# Minibinder interfaces with a CheW-like domain

The target is a CheW-like domain-containing protein from Saccharospirillaceae.

Target sequence: MTMSNEMWVVVFLDQEPLAFPATLIKEVVPWQPLNPVPSTALGVMGLVGLRGETLAVIDLLRMTGHGQLDDPQFMLIVDFPESRMGLAVARVEGVQYFNTEDADTNMAGGYIQATAERDGRLYQLINPTGLEQLIGQHTDVGALVRDF

Starting binder: MTEEEIREEVKKDFKLFQEFAKFRGKEVSDEEFEKAFEKFKKSEYYEHYKRGEISFFEYLLLFLL

Predicted complex (target, then binder):
Amino acid sequence: MTMSNEMWVVVFLDQEPLAFPATLIKEVVPWQPLNPVPSTALGVMGLVGLRGETLAVIDLLRMTGHGQLDDPQFMLIVDFPESRMGLAVARVEGVQYFNTEDADTNMAGGYIQATAERDGRLYQLINPTGLEQLIGQHTDVGALVRDF
Amino acid sequence: MTEEEIREEVKKDFKLFQEFAKFRGKEVSDEEFEKAFEKFKKSEYYEHYKRGEISFFEYLLLFLL
């Protein structure tokens, strides 16, 4: 199977563009206020209600110890293999099509599967399973939603 | 940049937005571009766009349903 041109949603948490497979992104919505939750792991910002569903919202910078996202403008609603949650983002660049056969797989962190270059810029391509596992190491998202 | 140069540039973002919407099971017609662009030109976001502070794709996420 040749997967040379898959659609990716490109966002910024801070300075580096991150790309998510478009198949993971249920929705991109403007930022909205969250319901606070007590005694949670760093990087859990709160809960959001969307169309009858309650989702945990994650600041991935804070969760991974790379600062924090001070002024999120959007939320990605992400369908991971085992869970659904919101990710806070500062900006949404748009969509890109990447040829993953040319991507550089020499990446640290486990939640980045590769980097790809387009017009002199490097994009970090998300590993969906790796990212879900990383978030799960910091918090049990299912429990947060159930106990709310 | 002239208004026409801006129009041609942001039309590329509109086409990508249409593809994103279609991928998500939603249709955004070609006719929506002109309406969205006219509103965009009258908004505060037009000057933000010229300064590189917002993309037209982001504008569409905020204002086109």
């Amino acid at each position: 199977m040749t997967m040379s041109n898959e659609m990716w949603v490109v966002v910024f948490l801070d300075q580096e563009p991150l790309a998510f497979p478009a198949t993971l992104i249920k929705e991109v919505v403007p930022w909205q206020p969250l319901n606070p939750v007590p005694s949670t792991a760093l990087g859990v910002m709160g809960l959001v209600g969307l169309r009858g569903e309650t989702l945990a919202v994650i600041d991935l910078l804070r969760m991974t110890g790379h600062g924090q996202l001070d002024d999120p403008q959007f939320m990605l609603i992400v369908d991971f293999p085992e869970s659904r949650m919101g990710l806070a983002v500062a900006r949404v660049e748009g969509v890109q099509y990447f040829n993953t056969e040319d991507a550089d797989t020499n990446m640290a962190g486990g939640y980045i599967q590769a980097t790809a270059e387009r017009d002199g810029r490097l994009y970090q391509l998300i590993n969906p399973t790796g990212l879900e596992q990383l978030i799960g190491q910091h918090t049990d998202v299912g429990a947060l939603v159930r106990d709310f | 940049m002239t208004e026409e140069e801006i129009r041609e540039e942001v039309k590329k973002d509109f086409k990508l937005f249409q593809e994103f919407a279609k991928f998500r099971g939603k249709e955004v017609s070609d006719e929506e571009f002109e309406k969205a662009f006219e509103k965009f030109k009258k908004s505060e976001y037009y000057e933000h766009y010229k300064r590189g502070e917002i993309s037209f794709f982001e504008y569409l996420l905020l204002f086109l349903l």

All structures and binding effects here are predictions from modelled interfaces, not measurements.

## Helix 4 and the preceding loop

Trial 1 substituted L62V in the binder and scored about level with the starting design, which remained the reference. Leucine had lain against target P30 and F74, whereas the shorter valine reached only F74. The proline contact therefore seemed dispensable.

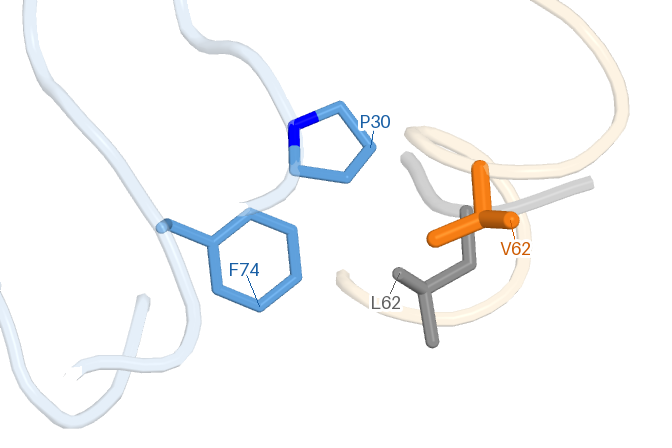
L62V beside target P30 and F74, with the old side chain gray, the new one orange and target residues blue. These views use one predicted model apiece and draw its polar contacts as dashes; the text goes by what most predictions agree on, which may be fewer bonds.

With F57M in trial 2, predicted affinity decreased sharply. The phenylalanine had rested on target V92, G94 and V95, and the variant could not be placed reliably on the target. Glycine leaves a strand's backbone exposed, so a flat ring probably covered this patch better than flexible methionine could.

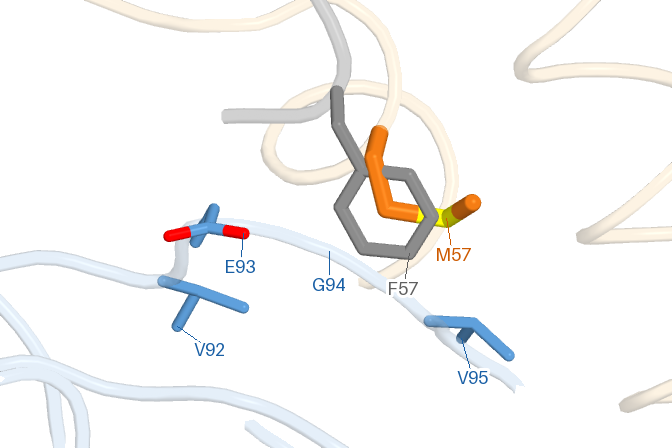
F57M with target V92, E93, G94 and V95.

Trial 3 combined S55N and E58I and scored far below the reference. Binder S55 had only grazed the target, but E58 had formed a salt bridge with target R91, hydrogen-bonded to the V92 backbone and contacted F74. Isoleucine can make neither polar interaction, a plausible cause, although the variant had no dependable binding mode and the substitutions were not separated.

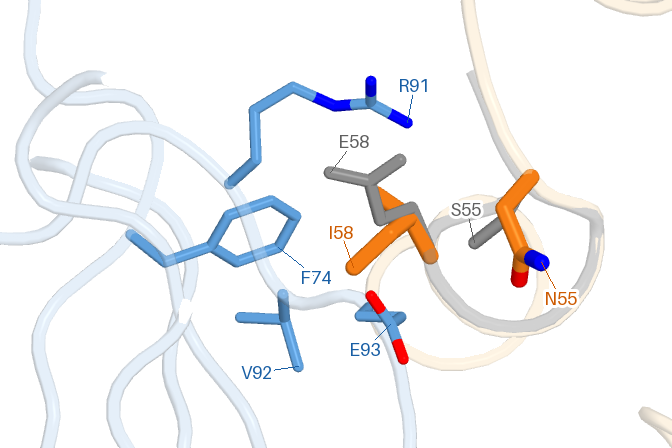
E58I and S55N, laid onto the earlier design's pose, with target F74, R91, V92 and E93.

The E53K and E58D variant of trial 4 was expected to be a much weaker binder. Its placement was again uncertain. Aspartate kept the charge at binder position 58 but, being one carbon shorter, may not have reached both target R91 and the V92 backbone. E53 had only brushed R91, though a lysine there could also have repelled it.

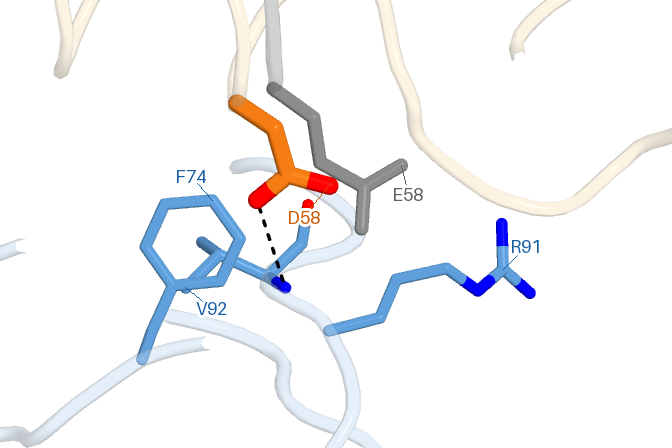
E58D with target F74, R91 and V92.

Trial 5 paired F23Y with E58D, and predicted affinity fell steeply. Binder F23, on helix 1, had lain against target M7, A22 and T23. No convincing complex emerged to show how the added hydroxyl fitted, and the shortened acid at position 58 could have accounted for the loss by itself.

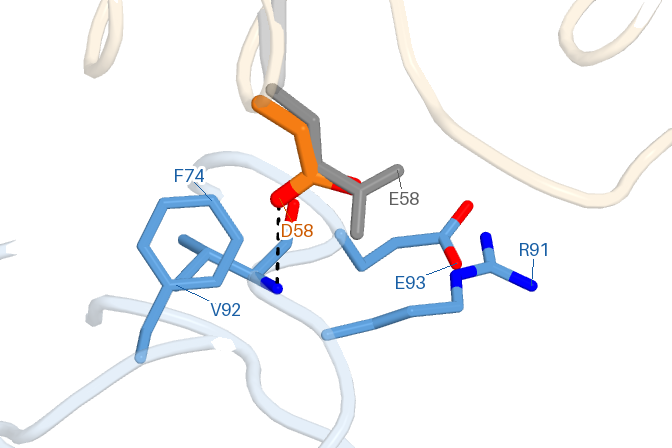
E58D with target F74, R91, V92 and E93.

## Helix 1

In trial 6, F20M with F23V scored below the reference. Binder F20 had sat firmly on target M7, V9 and V95, which methionine only skimmed. V23 kept target M7 and A22 but lost T23, and binder R24 lost its hydrogen bond to the target I25 backbone. Removing both rings probably left this largely nonpolar surface poorly covered.

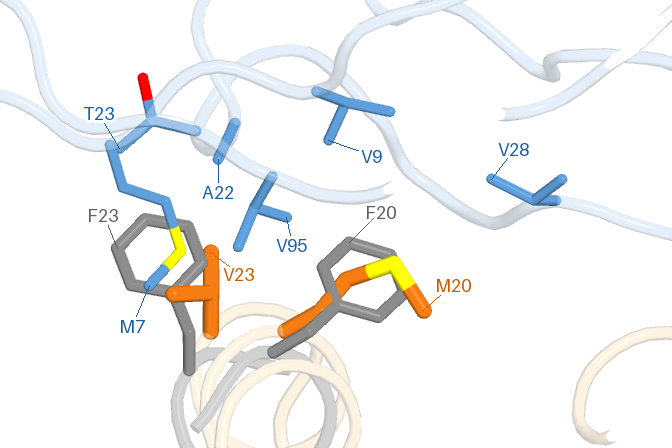
F23V and F20M with target M7, V9, A22, T23, V28 and V95.

Trial 7 introduced F23L and R24K, and predicted affinity increased greatly. Leucine retained only target A22 among the phenylalanine's partners. Arginine had hydrogen-bonded to the backbone of target I25 and K26, while lysine bonded to that of A22 and I25. Binder S55 also gained a hydrogen bond to the target E93 backbone. Lysine's compact ammonium group may have fitted between the backbone carbonyls, with leucine leaving it room, but neither substitution was tested alone. This variant became the reference.

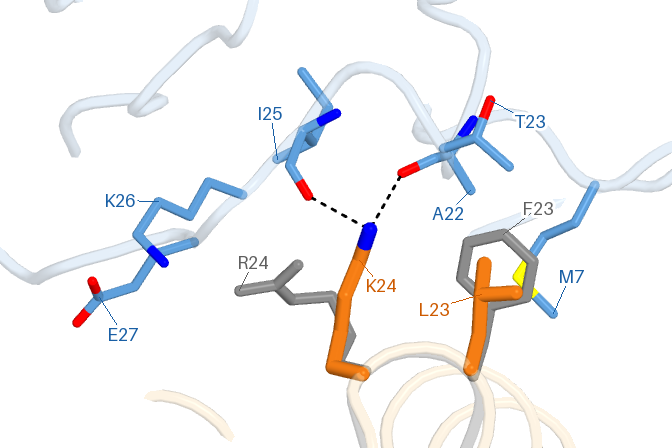
R24K and F23L with target M7, A22, T23, I25, K26 and E27.

L16I and L23P together, in trial 8, scored far below the new reference. Isoleucine kept target V95 but lost Y97, proline made no lasting contact where leucine had met target A22, and binder S55 lost a hydrogen bond to the target V92 backbone. Proline lacks the amide hydrogen that a helix needs and may have distorted helix 1, though its effect was not isolated.

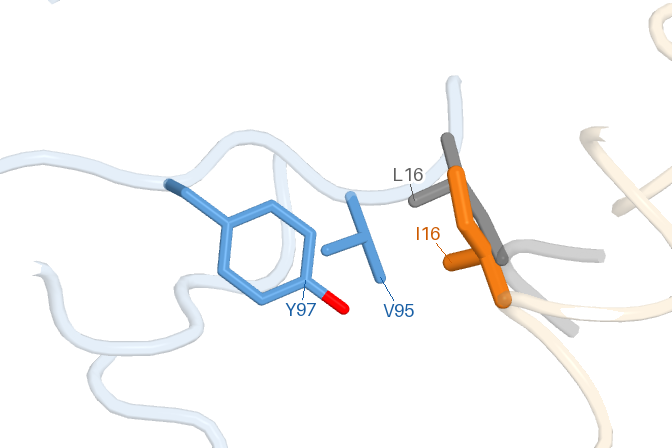
L16I with target V95 and Y97.

Trial 9 made the single substitution L16G, and the variant was expected to be a stronger binder. Leucine had contacted target V95 and Y97, whereas glycine hardly reached V95, and binder F20 also left V95. Elsewhere, the backbone of binder G52 gained a hydrogen bond to target R91, and S55 settled against target E93. Glycine usually destabilizes helices, so the gain may have come from a small shift in seating once the side chain was gone. L16G was carried forward into the reference alongside F23L and R24K.

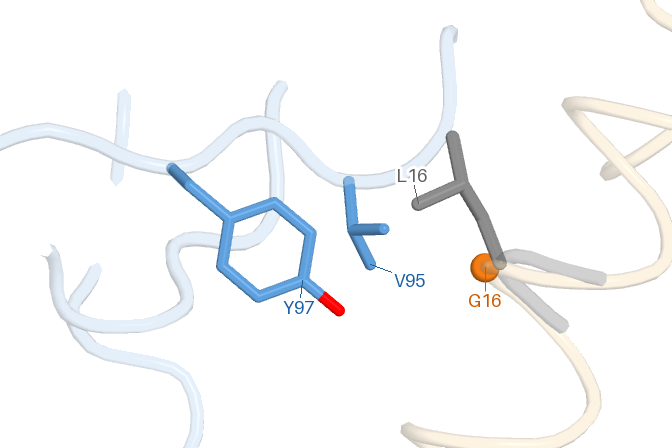
L16G with target V95 and Y97.

Predicted affinity decreased greatly with F20V in trial 10. In the reference, the ring spanned target M7, V9, A22, I25 and V28, of which valine reached only M7. Binder E19 and L23 picked up contacts nearby, while S55 came away from target E93. This lone substitution suggested that the hydrophobic patch needed a large side chain, and that contacts around its rim were no replacement.

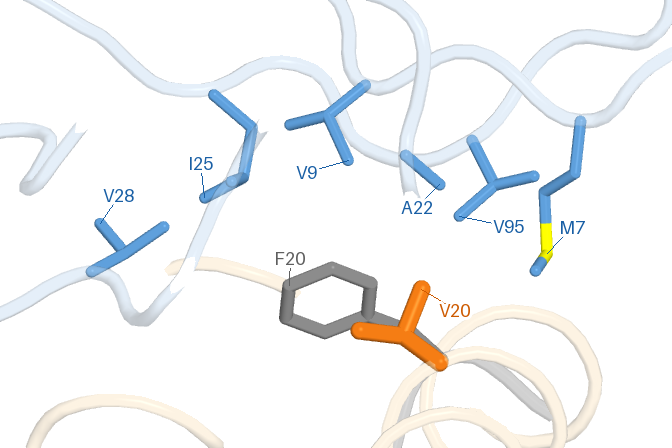
F20V with target M7, V9, A22, I25, V28 and V95.

## The face opposite target F74 and V92

Trial 11, S55V with L61M, scored below the reference. Valine touched target R91 and E93 but lacked the hydroxyl for serine's hydrogen bond to the V92 backbone. Methionine kept target V28 but exchanged F74 and V92 for E27. Despite a few new contacts elsewhere, binder E58 lost its salt bridge, F20 lost target V28 and L62 lost F74. The missing polar interactions offered a likely explanation, without showing which substitution was responsible.

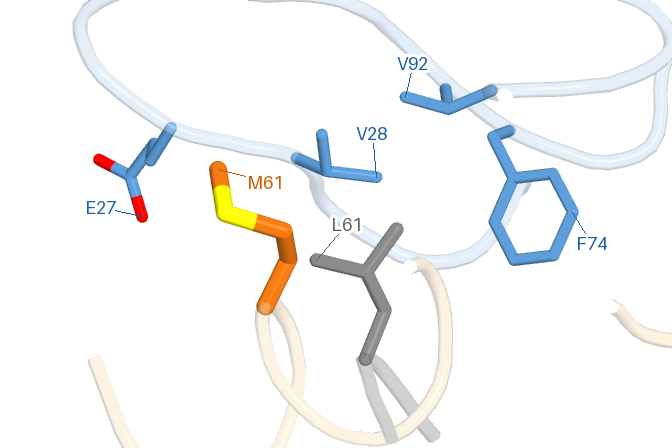
L61M with target E27, V28, F74 and V92.

In trial 12, L62I left predicted affinity essentially unchanged and was not retained. Like valine earlier, isoleucine held target F74 and gave up P30, again suggesting a tolerant position.

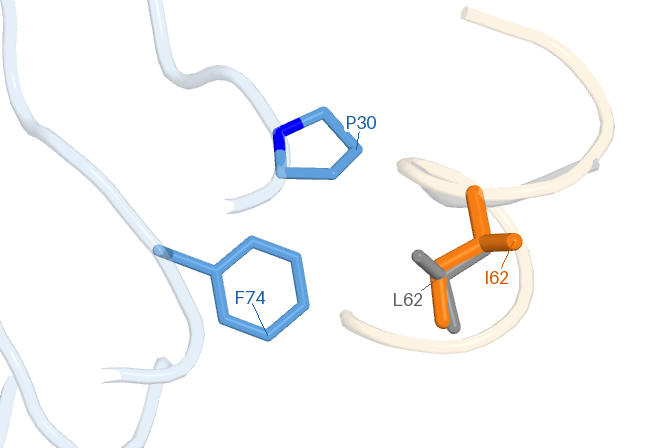
L62I with target P30 and F74.

Trial 13 combined H48K and L62I and scored on a par with the reference, which was kept. I62 behaved as before. Neither histidine nor lysine at position 48, in binder helix 3, made a persistent target contact, consistent with the lack of effect.

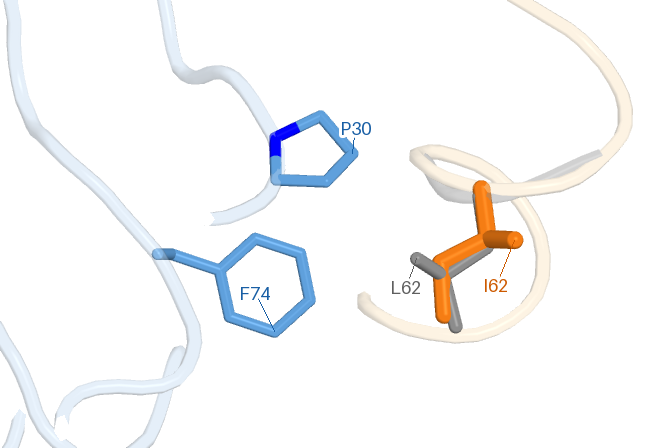
L62I, from the variant with H48K, beside target P30 and F74.

## The two contact helices and their surroundings

The trial 14 variant, G16Q with K24R, was expected to be a far weaker binder. Glutamine restored contact with target V95. Arginine merely grazed target K26, losing lysine's hydrogen bonds to the A22 and I25 backbone. The bonds from binder G52 to target R91 and from S55 to target V92 disappeared too. The result fitted a preference for glycine at 16 and lysine at 24, but could not apportion the loss.

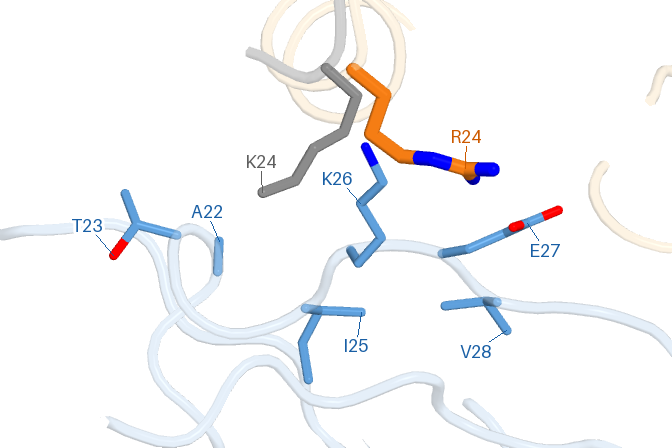
K24R with target A22, T23, I25, K26, E27 and V28.

Trial 15 introduced L61S and L65N with little change in predicted affinity, and neither was kept. L61 had nestled against target V28, F74 and V92, whereas serine made only faint contacts, and position 65 stayed clear of the target. Binder L23 gained target T23, but F20 lost V28, F57 lost V95 and G52 lost its bond to R91. The contacts did not explain why these losses cost so little.

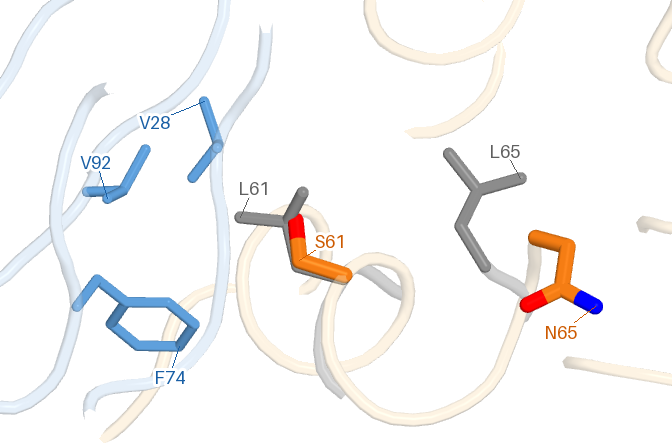
L61S and L65N with target V28, F74 and V92.

F20V and E58D, combined in trial 16, scored far below the reference. No trustworthy binding mode was found. The pair removed the ring from the patch around target V9 and shortened the acid facing target R91. Since F20V alone had been very costly, this added little evidence about aspartate.

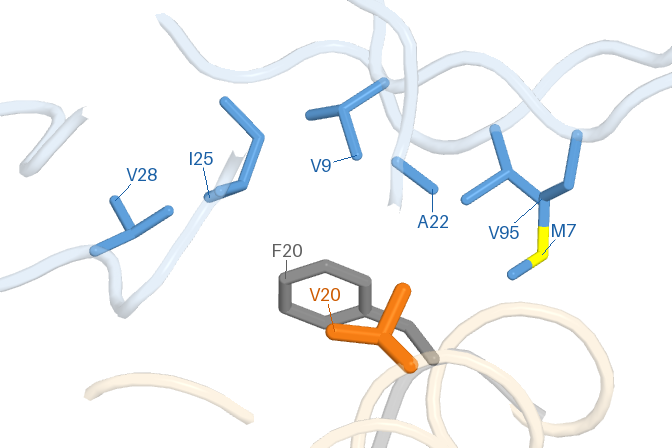
F20V with target M7, V9, A22, I25, V28 and V95.

With E9L and S29P in trial 17, predicted affinity held roughly steady and the reference stood. Binder position 9 lay in helix 1 and position 29 in a loop, and neither engaged the target consistently before or after substitution.

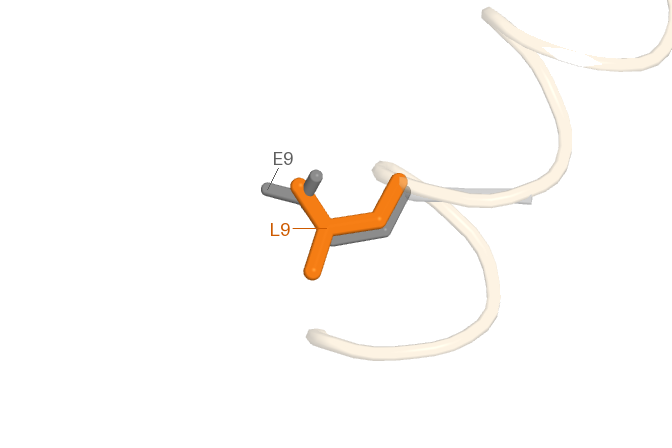
E9L, with no target residue close enough to be drawn.

## What the target asks of a binder

The best design was the trial 9 variant, carrying L16G, F23L and R24K. It scored far above the starting design, and its interface was predicted with confidence.

Final binder: MTEEEIREEVKKDFKGFQEFAKLKGKEVSDEEFEKAFEKFKKSEYYEHYKRGEISFFEYLLLFLL

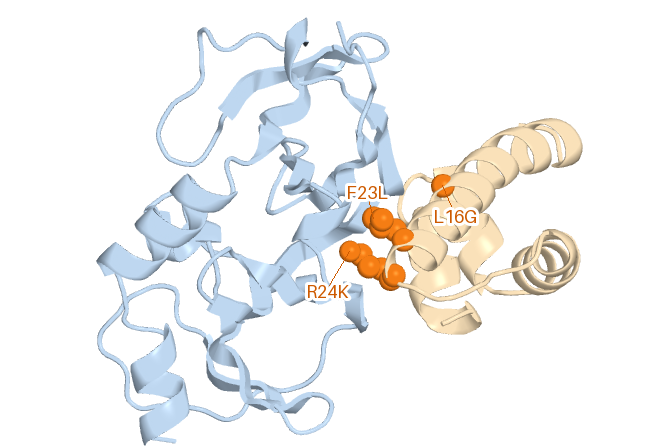
The final complex, with the target pale blue, the binder pale orange and side chains that differ from the start as orange spheres.

The predictions favored two aromatic anchors: binder F20 on target M7, V9, A22, I25 and V28, and binder F57 across target V92, G94 and V95. Single substitutions to valine and methionine, respectively, were both very costly.

They also favored polar groups placed to meet the target's backbone: binder K24 at A22 and I25, S55 at V92, and E58 at V92 with a salt bridge to R91. The evidence for these came only from paired substitutions, but every variant that replaced E58 scored far lower, even with aspartate. On helix 1, glycine was preferred to leucine at 16, and leucine at 23 worked well alongside K24.

Binder position 62 accepted any of the three branched aliphatic residues against target F74, position 61 tolerated serine, and the changes at 9, 29, 48 and 65 made little difference. On these predictions, the changes to avoid were shrinking the aromatic anchors, shortening or neutralizing E58, putting proline at 23, and restoring bulk at 16 together with arginine at 24.